# Mutating a nanobody against a histone deacetylase interacting domain

The target is a histone deacetylase interacting domain-containing protein from Brassicaceae, or possibly one domain of it: MDGEGSKPKANIDDAYAYLRTVKDKFHNDHDKYDKFLAIMNNFEARRIDKAHCIIEVRELFKGHQDLISGFNKFLPESLEISCGPT

The starting binder is a nanobody (VHH) of 114 residues: QVQLVESGGGLVQAGGSLRLSCAASGSSLYFFPRGWYRQAPGKQRELVAAILLFGNIQYADSVKGRFTLSRDNAKNTVYLQMNSLKPEDTAVYYCNVFGYGSYWGQGTQVTVSS

The site is mostly helical. Target residues Y18, L19, F36, M40, F43, F71, F74 and L75 form a hydrophobic surface, accompanied by A10, N11, I12 and Y16 near the N-terminus and by the polar K23, D34, N41, E44 and R46. Both chains are numbered sequentially, without an antibody numbering scheme.

Every structure, gain, loss and neutral result here is computed rather than measured. Each trial mutates the best design so far, called the parent, and is compared with it.

## Y to G at position 30

The first trial changes Y to G at position 30 in CDR1, where the tyrosine only grazes target N41. Binding rises, according to the model, and the variant becomes the parent.

G30 lies lightly against target N41 and E44. Binder F31 gains contact with target L19 and a backbone hydrogen bond to N41, although binder Y100 loses several contacts. Removing the side chain probably lets CDR1 settle more favorably.

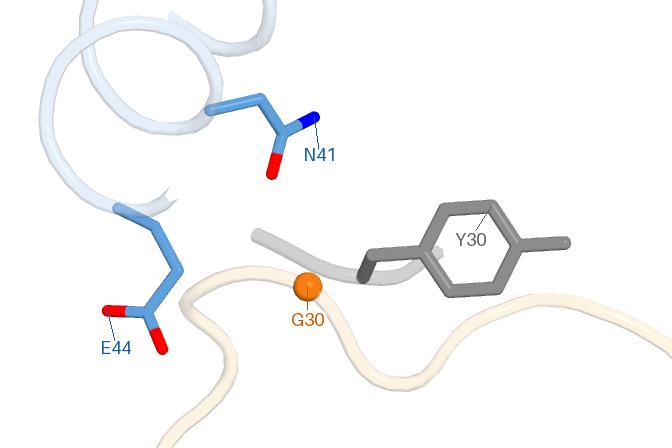
Y to G at position 30 beside target N41 and E44, with the old side chain in gray, the new one in orange and target residues in blue. In every panel, a dashed line is a polar contact in that particular model; the description keeps to bonds found in a majority of the models.

## F to W at position 54

In CDR2, F54 sits in a pocket lined by target F43, K50, C53, F71 and L75. Changing F to W at this position is predicted to compromise binding.

The variant has no reliable pose, so its contacts cannot be read. Tryptophan's double ring may be too large for the pocket.

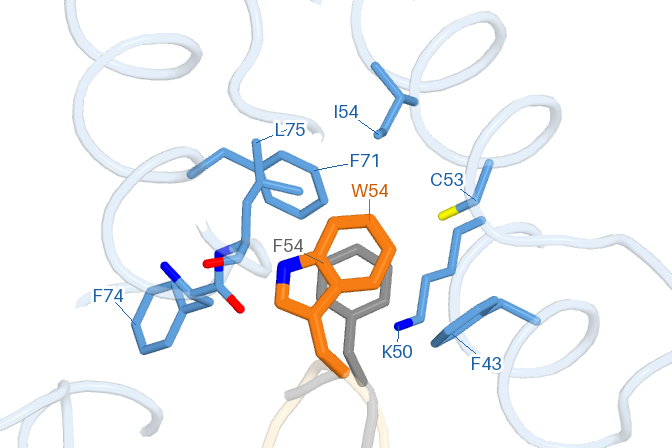
F to W at position 54, with target F43, K50, C53, F71, F74 and L75.

## Q to H at position 58

Q58, also in CDR2, rests on target N11 and hydrogen-bonds to the backbone of I12. The model suggests that Q to H at position 58 severely hinders recognition of the target.

The complex cannot be placed with confidence. A rigid imidazole ring may be unable to present a polar atom where the target backbone needs it.

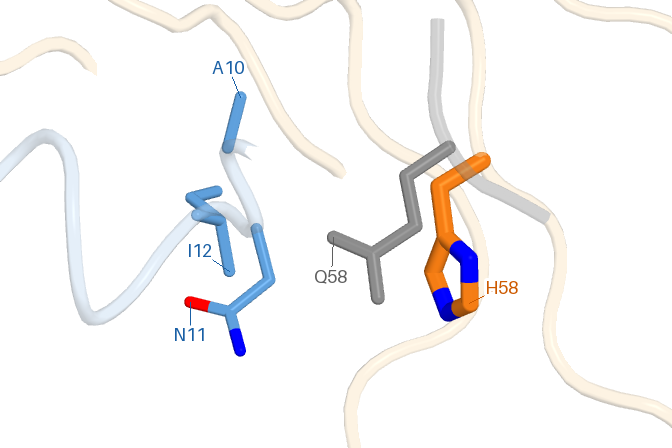
Q to H at position 58, with target A10, N11 and I12.

## P to D at position 33, I to F at position 51 and F to L at position 54

This trial combines P to D at position 33, I to F at position 51 and F to L at position 54. In the parent, P33 lies against target A15, Y16 and L19, I51 brushes I12, and F54 fills its pocket. The computed outcome is about flat for binding, and the parent is kept.

D33 only skims target A15 and L19, and F51 remains marginal. L54 occupies the pocket, adding contact with target F74 and a backbone hydrogen bond to K50. Gains and losses may cancel, but this trial cannot separate them.

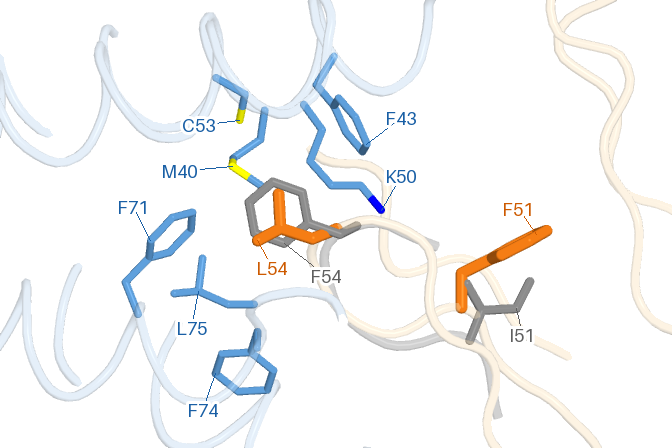
F to L at position 54 and I to F at position 51, with target F43, K50, F71, F74 and L75.

## F to R at position 54

The parent's F54 still lies among target F43, F71 and L75. Modeling suggests that F to R at position 54 greatly loosens binding.

No dependable pose emerges. Burying a charge among hydrophobic residues is costly, and nearby target K50 may add repulsion.

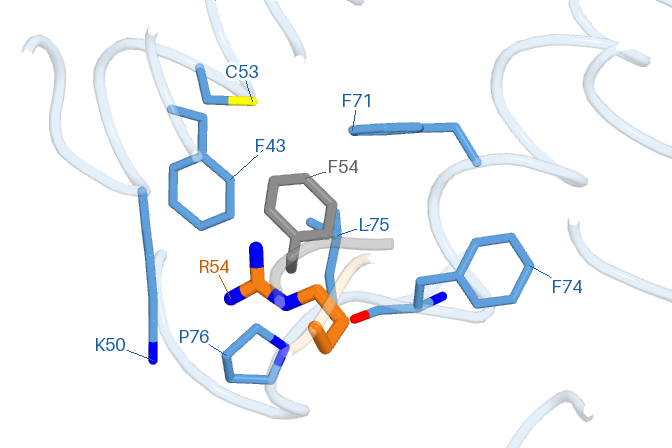
F to R at position 54, with target F43, K50, F71, L75 and P76.

## F to M at position 31

Binder F31 spreads across target L19, L37, M40, N41 and E44, with its backbone bonded to N41. With F to M at position 31, predicted binding drops.

M31 makes no lasting contact, although binder F32 picks up target L19. A flexible methionine probably holds this broad surface less well than a flat ring.

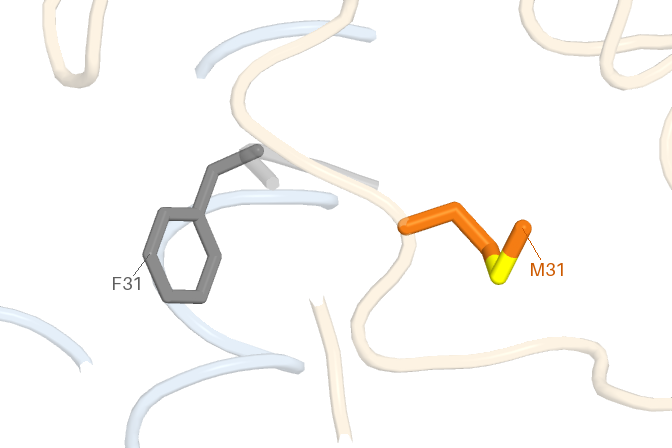
F to M at position 31, with the parent laid onto the new pose.

## F to L at position 54

Here F to L at position 54 is tried alone, replacing the ring that contacts target F43, K50, C53, F71 and L75. The mutation appears to boost binding in the model and is carried forward.

L54 meets target M40, F43, F71 and L75, and its backbone hydrogen-bonds to K50. A smaller hydrophobic side chain may seat the loop more closely. The result also implies that the mutations at 33 and 51, taken together, offset this benefit earlier.

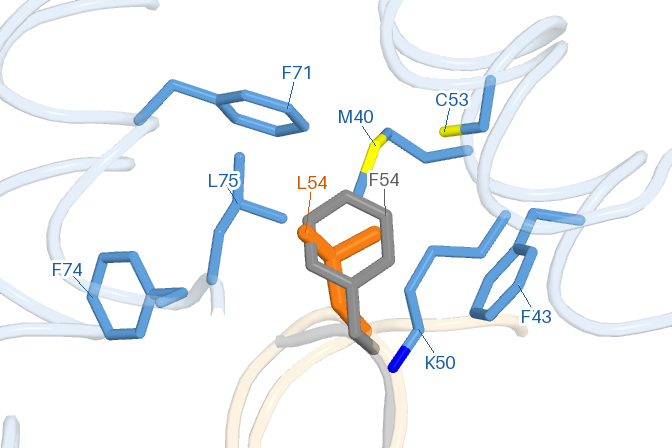
F to L at position 54, with target M40, F43, K50, F71 and L75.

## G to D at position 55, Q to D at position 58 and G to Q at position 99

The mutations are G to D at position 55, Q to D at position 58 and G to Q at position 99. Beforehand, G55 grazes target F43, Q58 engages N11 and the I12 backbone, and G99 in CDR3 has no stable contact. The model suggests that the combination enhances recognition, and all three enter the parent.

D55 leans on target F43 and forms a salt bridge with R46, despite the like charge of nearby E44. D58 preserves the glutamine's contacts, while Q99 makes no persistent ones. Binder Y37 also gains a hydrogen bond to target Y16. The salt bridge is a plausible contributor, but no mutation can be credited individually.

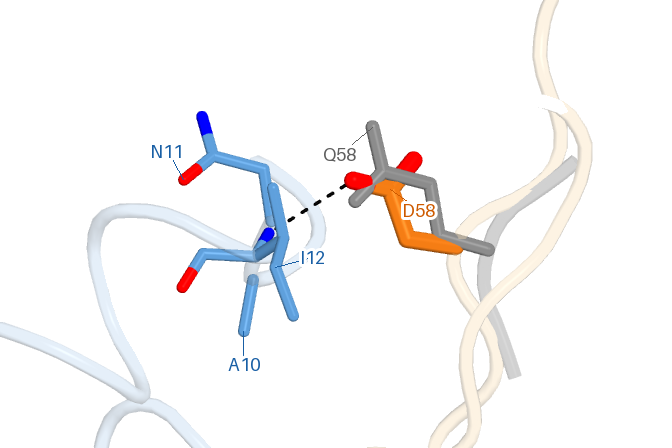
Q to D at position 58, with target A10, N11 and I12.

## F to L at position 32

Binder F32 makes only glancing contact with target L19 and L37. The computed effect of F to L at position 32 is strongly negative for binding.

L32 has no consistent contact, and binder A50 and N73 lose target I12 and E44, respectively. These changes hardly explain so large a loss; the ring may help shape CDR1.

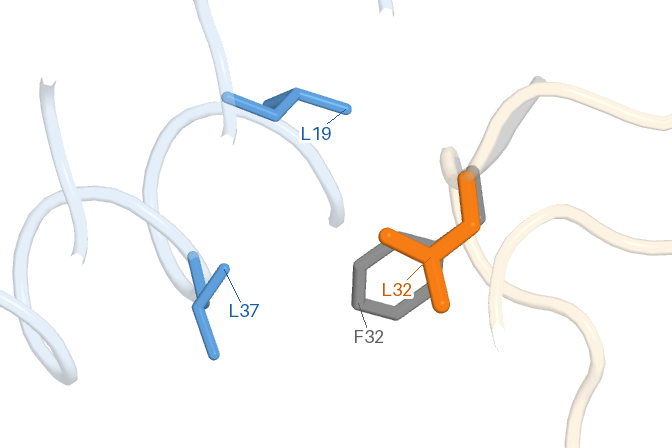
F to L at position 32, with target L19 and L37.

## G to I at position 30

G30 sits just within reach of target N41 and E44. The modeled complex suggests that G to I at position 30 loosens binding.

I30 gains packing against target E44 and A45 and a backbone hydrogen bond to N41. However, binder R34 loses its salt bridge to E44, and F31 leaves target L19. The new contacts seem to come at the expense of the loop's wider fit.

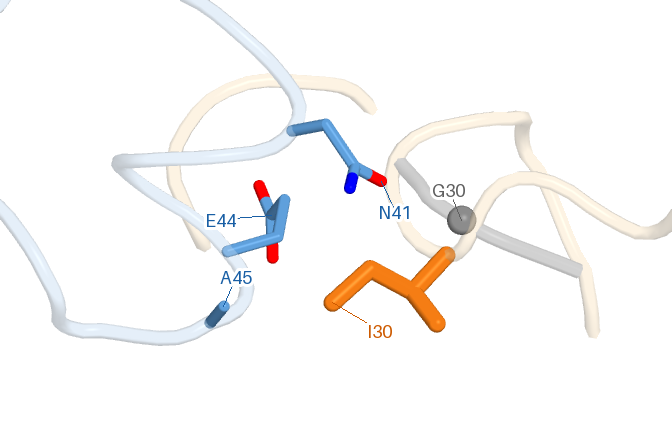
G to I at position 30, with target N41, E44 and A45.

## P to I at position 33

In the current parent, P33 rests against target L19. With P to I at position 33, binding rises in the model, and this design becomes the parent.

I33 covers both Y16 and L19 of the target. CDR1 contacts also redistribute: L29 reaches target D34 and L37, and F32 settles on L19, while F31 gives up L19, L37 and M40. Better hydrophobic coverage and release from proline's backbone constraint may both help.

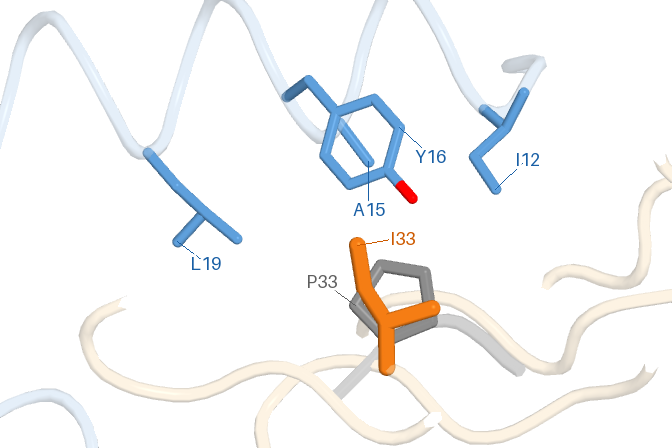
P to I at position 33, with target I12, A15, Y16 and L19.

## L to P at position 52, L to M at position 53 and Y to F at position 100

This trial joins L to P at position 52, L to M at position 53 and Y to F at position 100. L52 contacts target N11, I12 and A15, and L53 contacts Y18, L19, F36, M40 and F74. Y100 lies on target Y33 and hydrogen-bonds to D34 and, through its backbone, K23. The set is predicted to compromise binding badly and is discarded.

P52 trades target A15 for F74, M53 trades L19 and F36 for F71, and F100 loses both hydrogen bonds. Binder F32 also leaves target Y33 and F36. Proline may distort CDR2, and the missing hydroxyl may matter, but the causes are entangled.

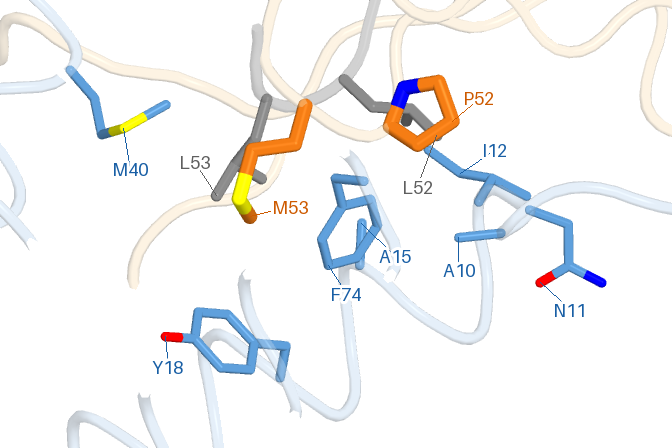
L to M at position 53 and L to P at position 52, with target N11, I12, Y18, M40 and F74.

## A to F at position 50

A50 in CDR2 only brushes target I12. The model suggests that A to F at position 50 hinders recognition.

F50 does pack against I12, but the hydrogen bond from binder Y37 to target Y16 disappears. The added bulk may disturb the neighboring framework contact.

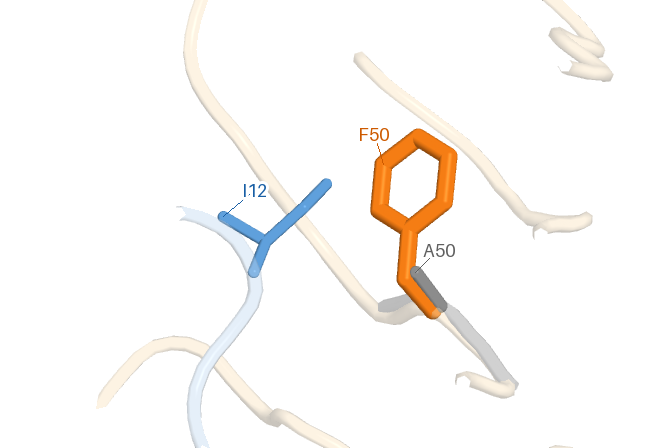
A to F at position 50, with target I12.

## L to M at position 53

L to M at position 53 is now tried alone, where leucine meets target Y18, L19, F36, M40 and F74. The computed outcome is essentially flat, and leucine stays.

M53 exchanges target Y18 for A15 and keeps the rest, as suits a similarly sized hydrophobic residue. The earlier combined loss therefore probably involves position 52, position 100 or an interaction among the mutations.

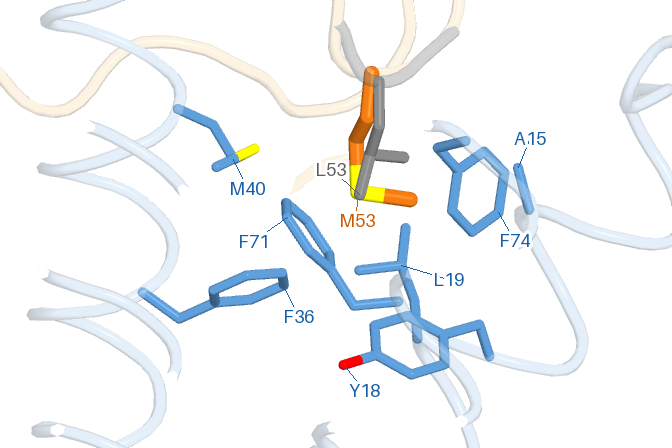
L to M at position 53, with target A15, Y18, L19, F36, M40 and F74.

## L to F at position 52

Binder L52 lies over target N11, I12 and A15. The modeled complex suggests that L to F at position 52 leaves binding about unchanged, and it is not adopted.

F52 extends to target A10 and F74, while binder L53 loses Y18 and L19. One residue's gain seems to be its neighbor's loss.

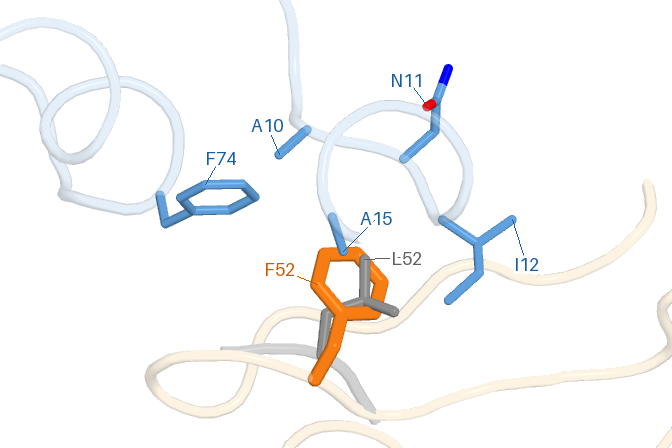
L to F at position 52, with target A10, N11, I12, A15 and F74.

## L to D at position 53

L53 sits on the hydrophobic surface around target L19, F36, M40 and F74. With L to D at position 53, predicted binding drops sharply.

The pose shifts, D53 keeps only a faint contact with target F74, and binder L29 and F32 lose contacts too. A carboxylate probably finds nothing here to repay the cost of shedding water.

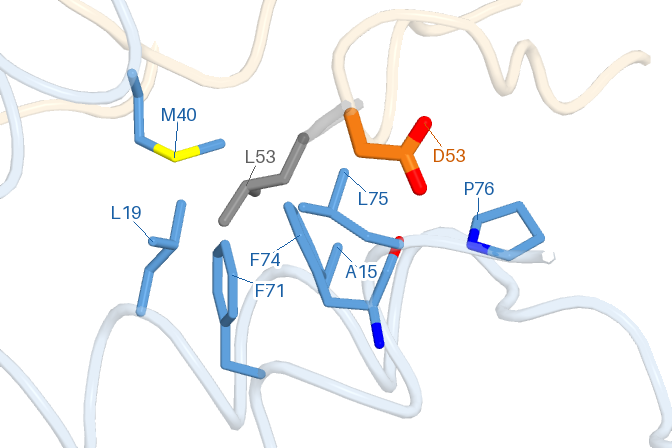
L to D at position 53, with target L19, M40, F71 and F74.

## Y to R at position 100

Y100 in CDR3 rests on target Y33 and hydrogen-bonds to K23 and D34. Y to R at position 100 appears neutral in the model, so tyrosine remains.

R100 keeps the backbone bond to K23 and the packing on Y33, and forms a salt bridge with D34. Either side chain seems able to supply both a packing surface and a partner for this acid.

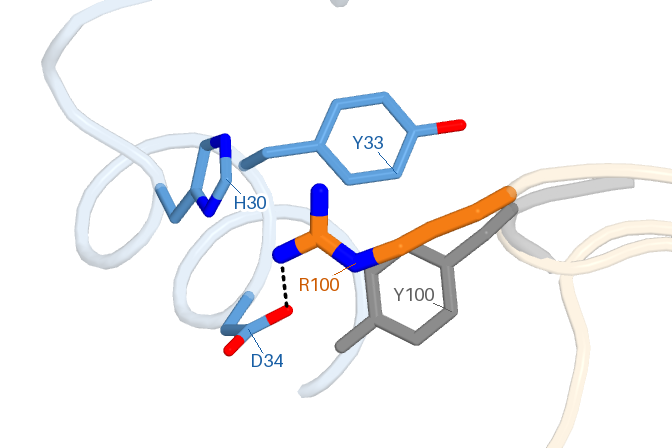
Y to R at position 100, with target H30, Y33 and D34.

## I to L at position 33

Binder I33 covers target Y16 and L19. The model suggests that I to L at position 33 hinders recognition.

L33 keeps both contacts and adds target A15, but binder F32 loses Y33 and Y100 loses its bond to K23. Isoleucine's branching close to the backbone may position the surrounding loops better.

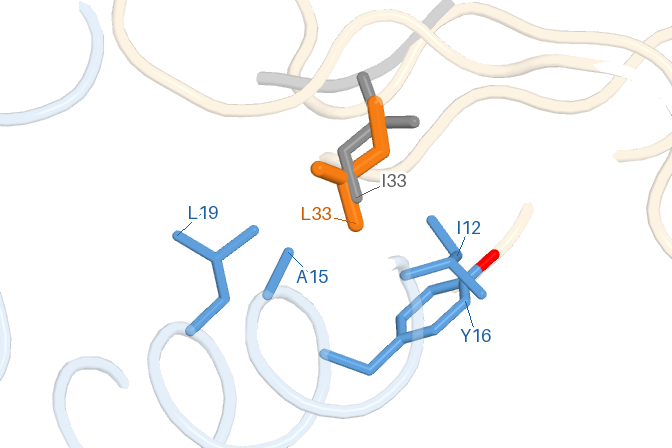
I to L at position 33, with target I12, A15, Y16 and L19.

## G to D at position 30

G30 now grazes target L37 and N41. The computed effect of G to D at position 30 is negative for binding.

D30 merely skims N41, while binder L29 loses target D34 and L37, and F32 loses Y33. Since tyrosine, isoleucine and aspartate all trail glycine, the loop probably benefits from flexibility or from having no side chain here.

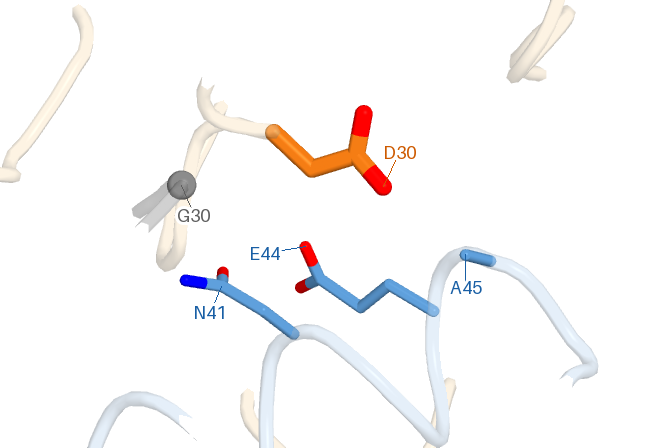
G to D at position 30, with target N41, E44 and A45.

## The resulting design

The best design is the parent established by P to I at position 33: QVQLVESGGGLVQAGGSLRLSCAASGSSLGFFIRGWYRQAPGKQRELVAAILLLDNIDYADSVKGRFTLSRDNAKNTVYLQMNSLKPEDTAVYYCNVFQYGSYWGQGTQVTVSS

It carries G30, I33, L54, D55, D58 and Q99. Its modeled interface is confident, and its predicted binding is far better than that of the starting nanobody.

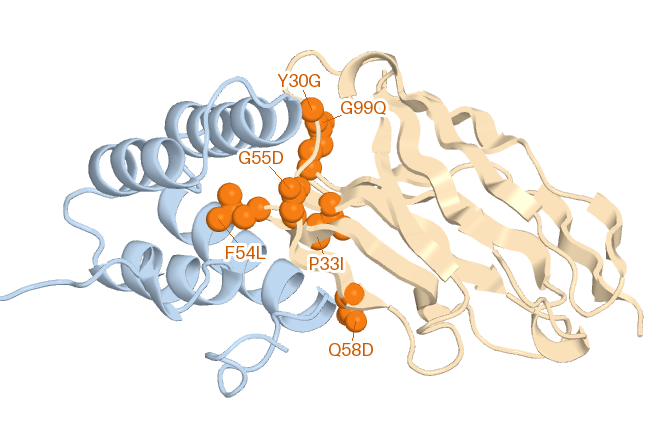
The final complex, with the target in pale blue, the binder in pale orange and side chains that differ from the start as orange spheres.

## What the target wants from a binder

The predictions favor a hydrophobic center carried by CDR2. Binder position 53 suits leucine or methionine against target L19, F36, M40 and F74, and position 54 suits leucine in the pocket of F43, F71 and L75. Position 52 accepts leucine or phenylalanine over target N11, I12 and A15. In CDR1, the predictions favor glycine at 30, phenylalanine at 31 and 32, and isoleucine at 33, with F32 and I33 making the lasting contacts around target L19.

Polar contacts surround this center. Binder R34 and R71 pair with target E44, Y37 bonds to Y16, and tyrosine or arginine at 100 engages D34. D55 pairs with target R46 and D58 bonds to the I12 backbone, although these two were tested only together with Q99.

The predictions disfavor aspartate at binder position 53, arginine or tryptophan at 54, histidine at 58 and phenylalanine at 50, along with even conservative replacements at 31 to 33. Against this target, an added contact seems worthwhile only when the rest of the interface keeps its fit.